# Tuning a minibinder against a SpoOB alpha-helical domain

Let's begin with the surface that the binder covered. It belonged to a SpoOB alpha-helical domain-containing protein from Desulfitobacterium, and it was built mostly of helices, with aromatic and aliphatic side chains lying among polar and charged ones. An 83-residue minibinder rested its second and third helices against it. All structures and binding outcomes here were computed, and none was measured.

Target sequence: MPDKSSLERTLLAEQLDHYRLQRHDFLNHWQVIMGYLQLGKADRALLYMQEGVKGLEVEQQIGQIPQDIVVASLLGLVIALRKEGLWVDVQLESSLKKEEFWQGFWQKEYGEALFGYTKECLAAILKSHRGLEDPVIEIDLCSTESFGCRIALFDDERVIWEQSLCL

Starting binder sequence: SKFAAEIRRKIAEAADSVQELFKVLEEIIKRAMEVLKMEPSEESEEMKAEILELVNEAMEAIKNAHEKMQRKRIGKKLGLPNN

In silico complex, binder last:
Amino acid sequence: MPDKSSLERTLLAEQLDHYRLQRHDFLNHWQVIMGYLQLGKADRALLYMQEGVKGLEVEQQIGQIPQDIVVASLLGLVIALRKEGLWVDVQLESSLKKEEFWQGFWQKEYGEALFGYTKECLAAILKSHRGLEDPVIEIDLCSTESFGCRIALFDDERVIWEQSLCL
Amino acid sequence: SKFAAEIRRKIAEAADSVQELFKVLEEIIKRAMEVLKMEPSEESEEMKAEILELVNEAMEAIKNAHEKMQRKRIGKKLGLPNN
Repeated sequence: MPDKSSLERTLLAEQLDHYRLQRHDFLNHWQVIMGYLQLGKADRALLYMQEGVKGLEVEQQIGQIPQDIVVASLLGLVIALRKEGLWVDVQLESSLKKEEFWQGFWQKEYGEALFGYTKECLAAILKSHRGLEDPVIEIDLCSTESFGCRIALFDDERVIWEQSLCL
Repeated sequence: SKFAAEIRRKIAEAADSVQELFKVLEEIIKRAMEVLKMEPSEESEEMKAEILELVNEAMEAIKNAHEKMQRKRIGKKLGLPNN
């Protein structure tokens, strides 16, 4: 049985909490869709469903990354932001989906750096998003020469806050 | 109906793919938009009832697929066998 680091234990605990919350939230989404349809508001049901699909698409995109600590850290951030009512978009360069990139790149200390960065970003965004009319979070993941992550808070098309990490 | 049979076939073919199942659900809801534009009649009410039944079937499939995916991911990290 492999030993698990403090980071891995923390991420596993967060994933278990997210699993429990997601199951409950799904049943609520189901009731909302059915409610709109029963009221004859299929256009509203469609919009509601499409917004929910967008959230699942973000989770699926991040899940394509073949480095478990990166996936867990980013999903933890995304889910925490969504619980605060914030929309999150993700742009993921295709090279980051390939095992060969991570096998040649990944170092043990990178997990702590990424996890710390996601927590710093979450804290900063929670301070900055109040009063914004249409806040959106964008997460850009790139692999030009090393792994890069940019997290930015927008209001409409204006950047309110941003921070980048390069490993 | 022919529409319902097609939808049920697509649900079965999508299996455990949450993304494919949502595409099926979208198709059902778009059909609902068409049915709601029809003049009220016994036929249109039967079509609406069929639509609601299909949405429940698709949502049940999505729920099951999503739970299976999450159990797999968590089980892998805990070293537990998949269900």

Each mutation was made in the working design, meaning the best binder predicted up to that point, and was judged against it.

## Met59→Ile

Given Met59→Ile, the model expected greatly diminished binding. The methionine, on helix 3, had nestled against the target's Phe26, Trp30 and Ile33, and the mutant could not be placed reliably on the target. Isoleucine is also hydrophobic, so the trouble was perhaps its shorter, branched shape. Met59 stayed.

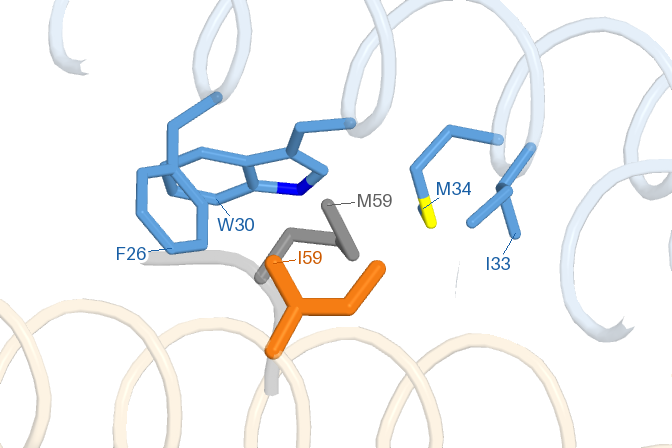
Met59→Ile, with the old side chain in gray, the new one in orange, and target Phe26, Trp30, Ile33 and Met34 in blue. Dashes in these pictures mark polar contacts in a single prediction; only those that persist from model to model count as bonds in the text.

## Ile74→Trp

Applied to this binder, Ile74→Trp was predicted to be beneficial. Isoleucine had touched target Leu16 and Tyr19, whereas tryptophan met Gln15, Asp68, Val71 and Ala72. Next door, binder Arg73 gained hydrogen bonds to the target backbone at Gly63 and Ile65, plus a salt bridge with Asp68. The broad ring may have seated this end of the helix better, and Trp74 joined the working design.

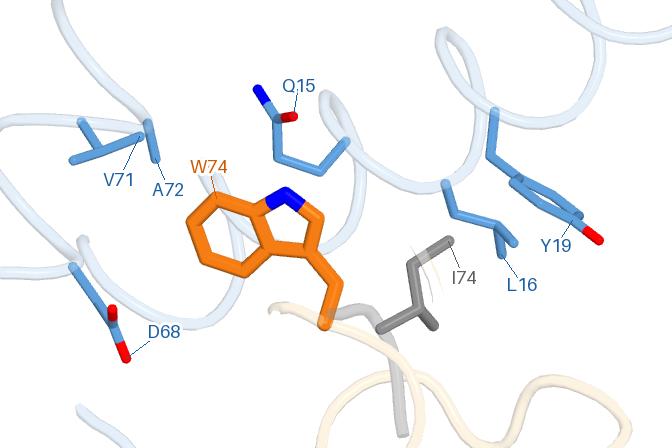
Ile74→Trp among target Gln15, Leu16, Tyr19, Asp68, Val71 and Ala72.

## Arg73→Phe

Versus the working design, Arg73→Phe was modelled as much the weaker binder. Phenylalanine could supply neither those backbone hydrogen bonds nor the salt bridge, and it found no lasting contact of its own. Binder Trp74 also lost touch with target Asp68 and Val71, suggesting that the neighbours had supported each other. Arg73 was retained.

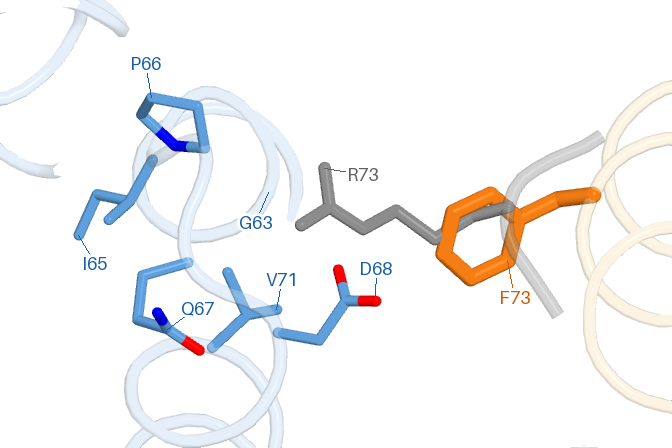
Arg73→Phe beside target Gly63, Ile65, Asp68 and Val71.

## Trp74→Gln

With Trp74→Gln, expected binding fell sharply. Tryptophan had spanned from target Gln15 to Asp68, Val71 and Ala72, and a smaller, polar side chain presumably could not fill that space. The mutant gave no trustworthy bound arrangement in which to check this, and Trp74 stayed.

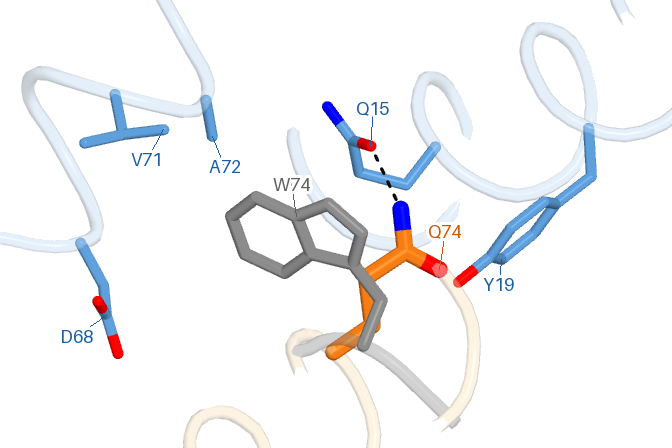
Trp74→Gln with target Gln15, Tyr19, Asp68, Val71 and Ala72.

## Leu78→Ile

Leu78→Ile was predicted to be roughly neutral for binding. Leucine had lain against target Leu12, Gln15 and Leu16, and isoleucine let go of Gln15 while holding the leucines. Preserving the hydrophobic part was apparently enough. The working design kept Leu78.

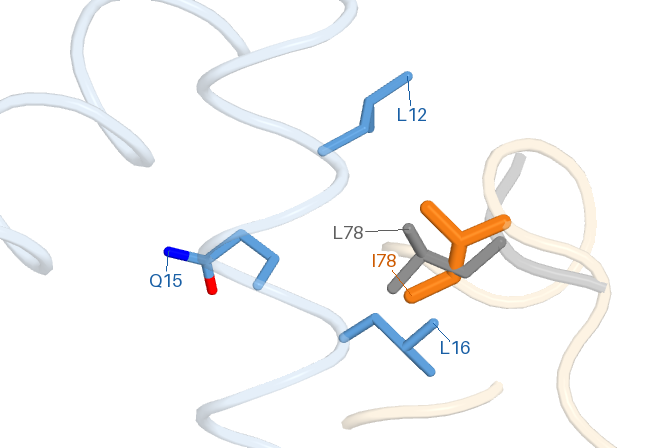
Leu78→Ile beside target Leu12, Gln15 and Leu16.

## Glu26→Pro

Against the working design, Glu26→Pro was computed to bind far more weakly. The glutamate, on helix 2, had touched target Leu46 and Met49 and hydrogen-bonded to Gln50. Proline reached only Met49, and binder Phe22 lost its own contact with that residue. Proline lacks the backbone hydrogen that a helix relies on, so it may have distorted helix 2. It was not carried forward.

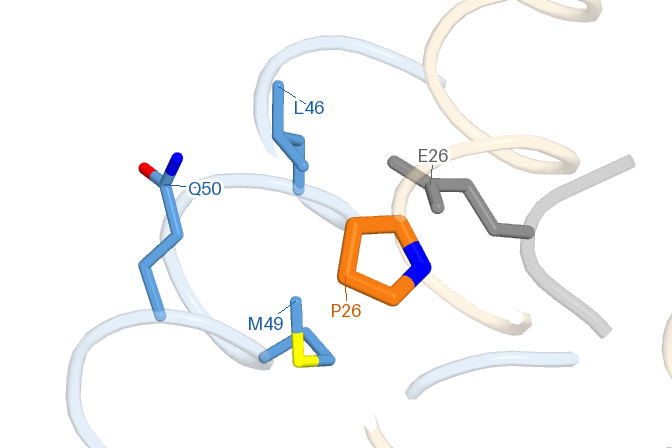
Glu26→Pro with target Leu46, Met49 and Gln50.

## Leu52→Phe

Given Leu52→Phe, the model expected essentially unaltered binding. Either side chain rested on target Met34, Leu37 and Gln38, although in the mutant binder Asn56 slipped away from target Met34. There seemed to be room for a ring here but no reward for one, and Leu52 remained.

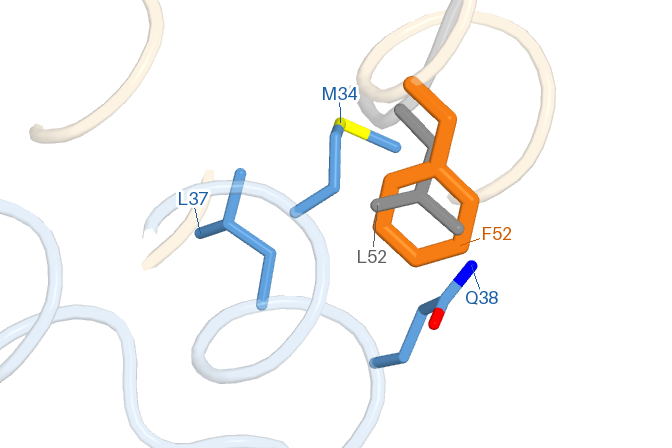
Leu52→Phe beside target Met34, Leu37 and Gln38.

## Phe22→Glu

In this binder, Phe22→Glu was predicted to be severely detrimental. The ring had covered a hydrophobic patch formed by target Met49, Val53 and Leu56, and with glutamate no dependable complex emerged. The likely reason was the cost of pulling a charge out of water onto a greasy surface. Phe22 stayed.

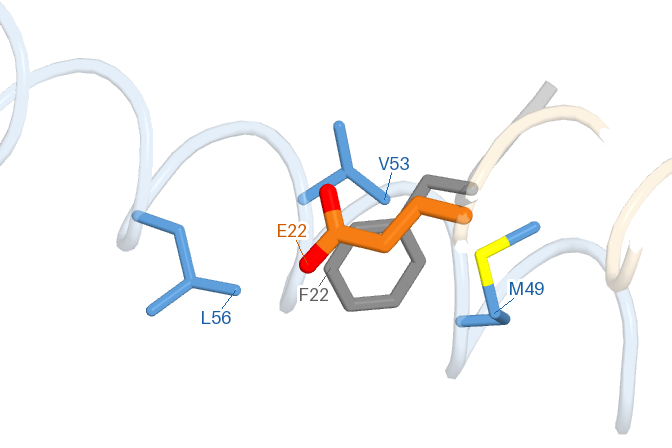
Phe22→Glu with target Met49, Val53 and Leu56.

## Gln70→Phe

Compared with the working design, Gln70→Phe was the stronger predicted binder. Glutamine had touched target Tyr19 and hydrogen-bonded to Gln22, while phenylalanine gave up that bond and spread across Gln15, Leu16 and Tyr19. Other contacts shifted too: binder His66 gained target Tyr19 as binder Leu80 lost it, and binder Trp74 reached target Leu12. Burying more nonpolar surface plausibly outweighed the lost bond, and Phe70 was carried forward.

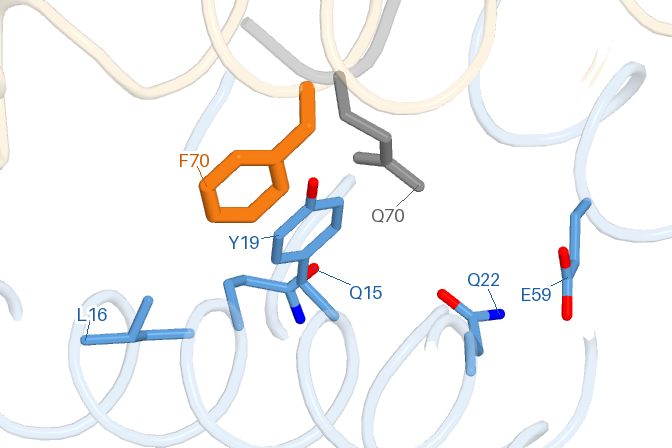
Gln70→Phe among target Gln15, Leu16, Tyr19 and Gln22.

## Lys77→Asp

With Lys77→Asp, expected binding hardly changed. Lysine had formed a salt bridge with target Asp68. Aspartate put a like charge near that residue, but made a new salt bridge with target Lys4 and still touched Leu12. These effects may have roughly cancelled, and Lys77 was kept.

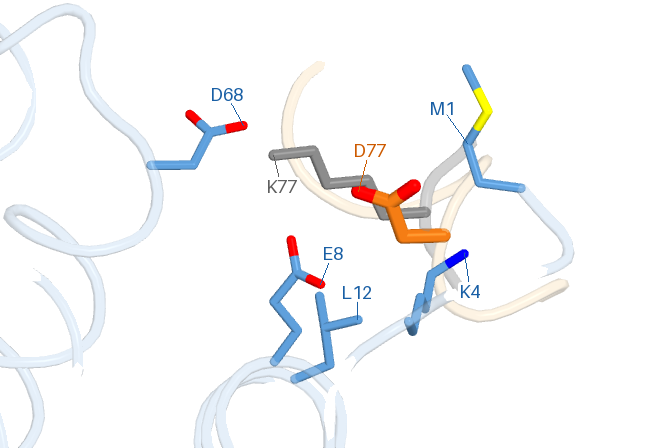
Lys77→Asp with target Lys4, Glu8, Leu12 and Asp68.

## Trp74→Ser

Trp74→Ser was predicted to be highly detrimental to binding. By now the tryptophan lay among target Leu12, Gln15, Asp68, Val71 and Ala72, whereas serine merely grazed Gln15. Binder Lys77 also lost contact with target Leu12. Taken with isoleucine and glutamine, this pointed to a need for a large ring, and Trp74 remained.

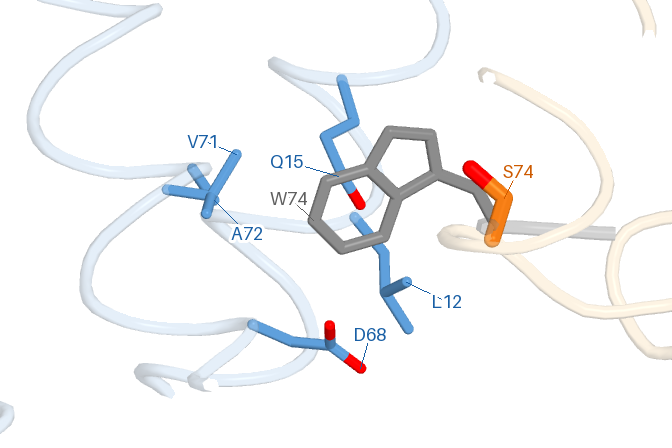
Trp74→Ser among target Leu12, Gln15, Asp68, Val71 and Ala72.

## Glu26→Asp

Versus the working design, Glu26→Asp was modelled as about an equally good binder. The shorter acid still touched target Met49 and hydrogen-bonded to Gln50, but fell short of Leu46. That contact seemed dispensable, and Glu26 stayed in place.

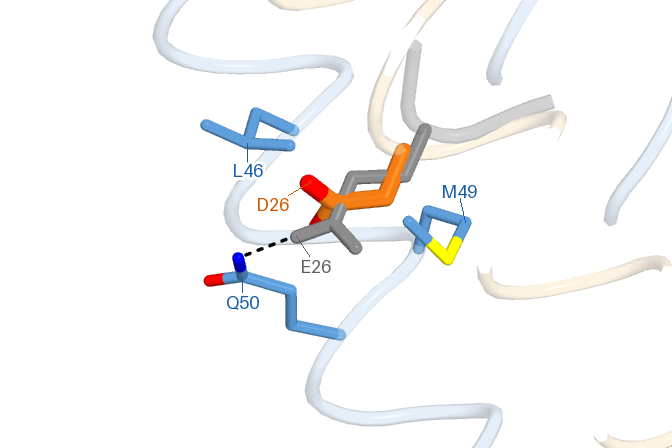
Glu26→Asp beside target Leu46, Met49 and Gln50.

## Gln19→Met

Given Gln19→Met, the model expected improved binding. The glutamine, on helix 2, had touched only target Gln60, and methionine added Glu57. Both partners have polar tips, but their carbon stems may have suited a flexible, nonpolar neighbour. Met19 entered the working design.

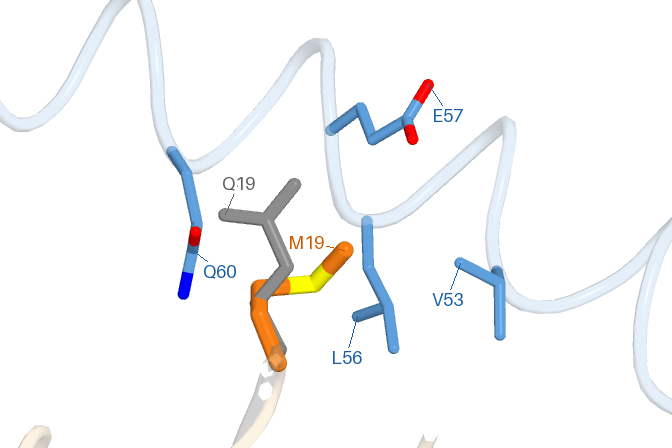
Gln19→Met with target Val53, Leu56, Glu57 and Gln60.

## Glu60→Phe

Applied here, Glu60→Phe was predicted to be about neutral. Old and new side chains both leaned on target Trp30, while binder Glu67 lost its salt bridge with target Arg23. Any benefit from pairing the rings may have been offset by that loss. Glu60 was retained.

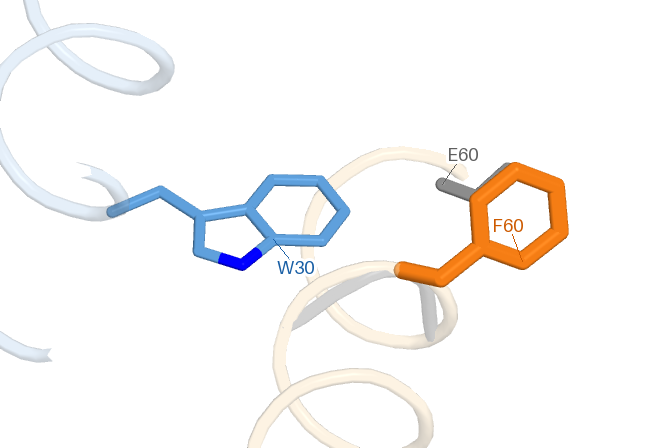
Glu60→Phe beside target Trp30.

## Glu26→Ala

Next to the working design, Glu26→Ala was computed to bind about equally well. Alanine only brushed target Leu46 and Met49 and gave up the hydrogen bond to Gln50. Meanwhile, binder Met33 gained target Leu46, and binder Leu25 lost target Met49. The glutamate side chain therefore seemed to matter little, which supported a backbone explanation for the proline result. Glu26 stayed.

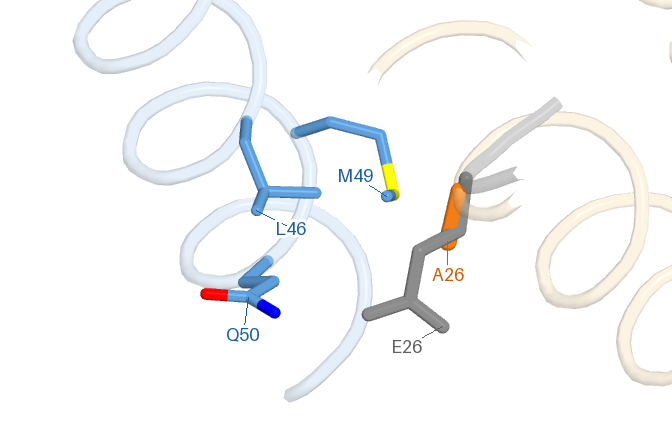
Glu26→Ala with target Leu46, Met49 and Gln50.

## Gln19→Met, Gln70→Phe and Ile74→Trp together

That brings us to the best design overall. It carried these three mutations, had a confidently modelled interface, and was predicted to bind far better than the start.

Final binder sequence: SKFAAEIRRKIAEAADSVMELFKVLEEIIKRAMEVLKMEPSEESEEMKAEILELVNEAMEAIKNAHEKMFRKRWGKKLGLPNN

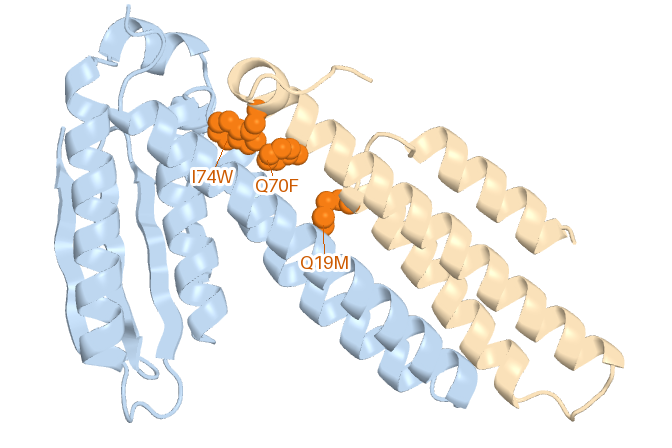
The whole final complex, with the target in pale blue, the binder in pale orange, and binder Met19, Phe70 and Trp74 as orange spheres.

So what did this target want? On the binder's third helix, the predictions favored large aromatics: Phe70 against target Leu16 and Tyr19, and Trp74 reaching from target Leu12 and Gln15 to Val71 and Ala72. They also favored binder Arg73, to engage the target's loop backbone and Asp68, and a flexible Met59 against target Phe26 and Trp30. On the second helix, they favored Phe22 over the hydrophobic patch around target Val53, with binder Met19 alongside.

Binder positions 26, 52, 60, 77 and 78 each tolerated some change without a predicted gain. What the predictions argued against was proline at 26, an acid at 22, branched isoleucine at 59, phenylalanine in place of Arg73, and a smaller, polar side chain in place of Trp74.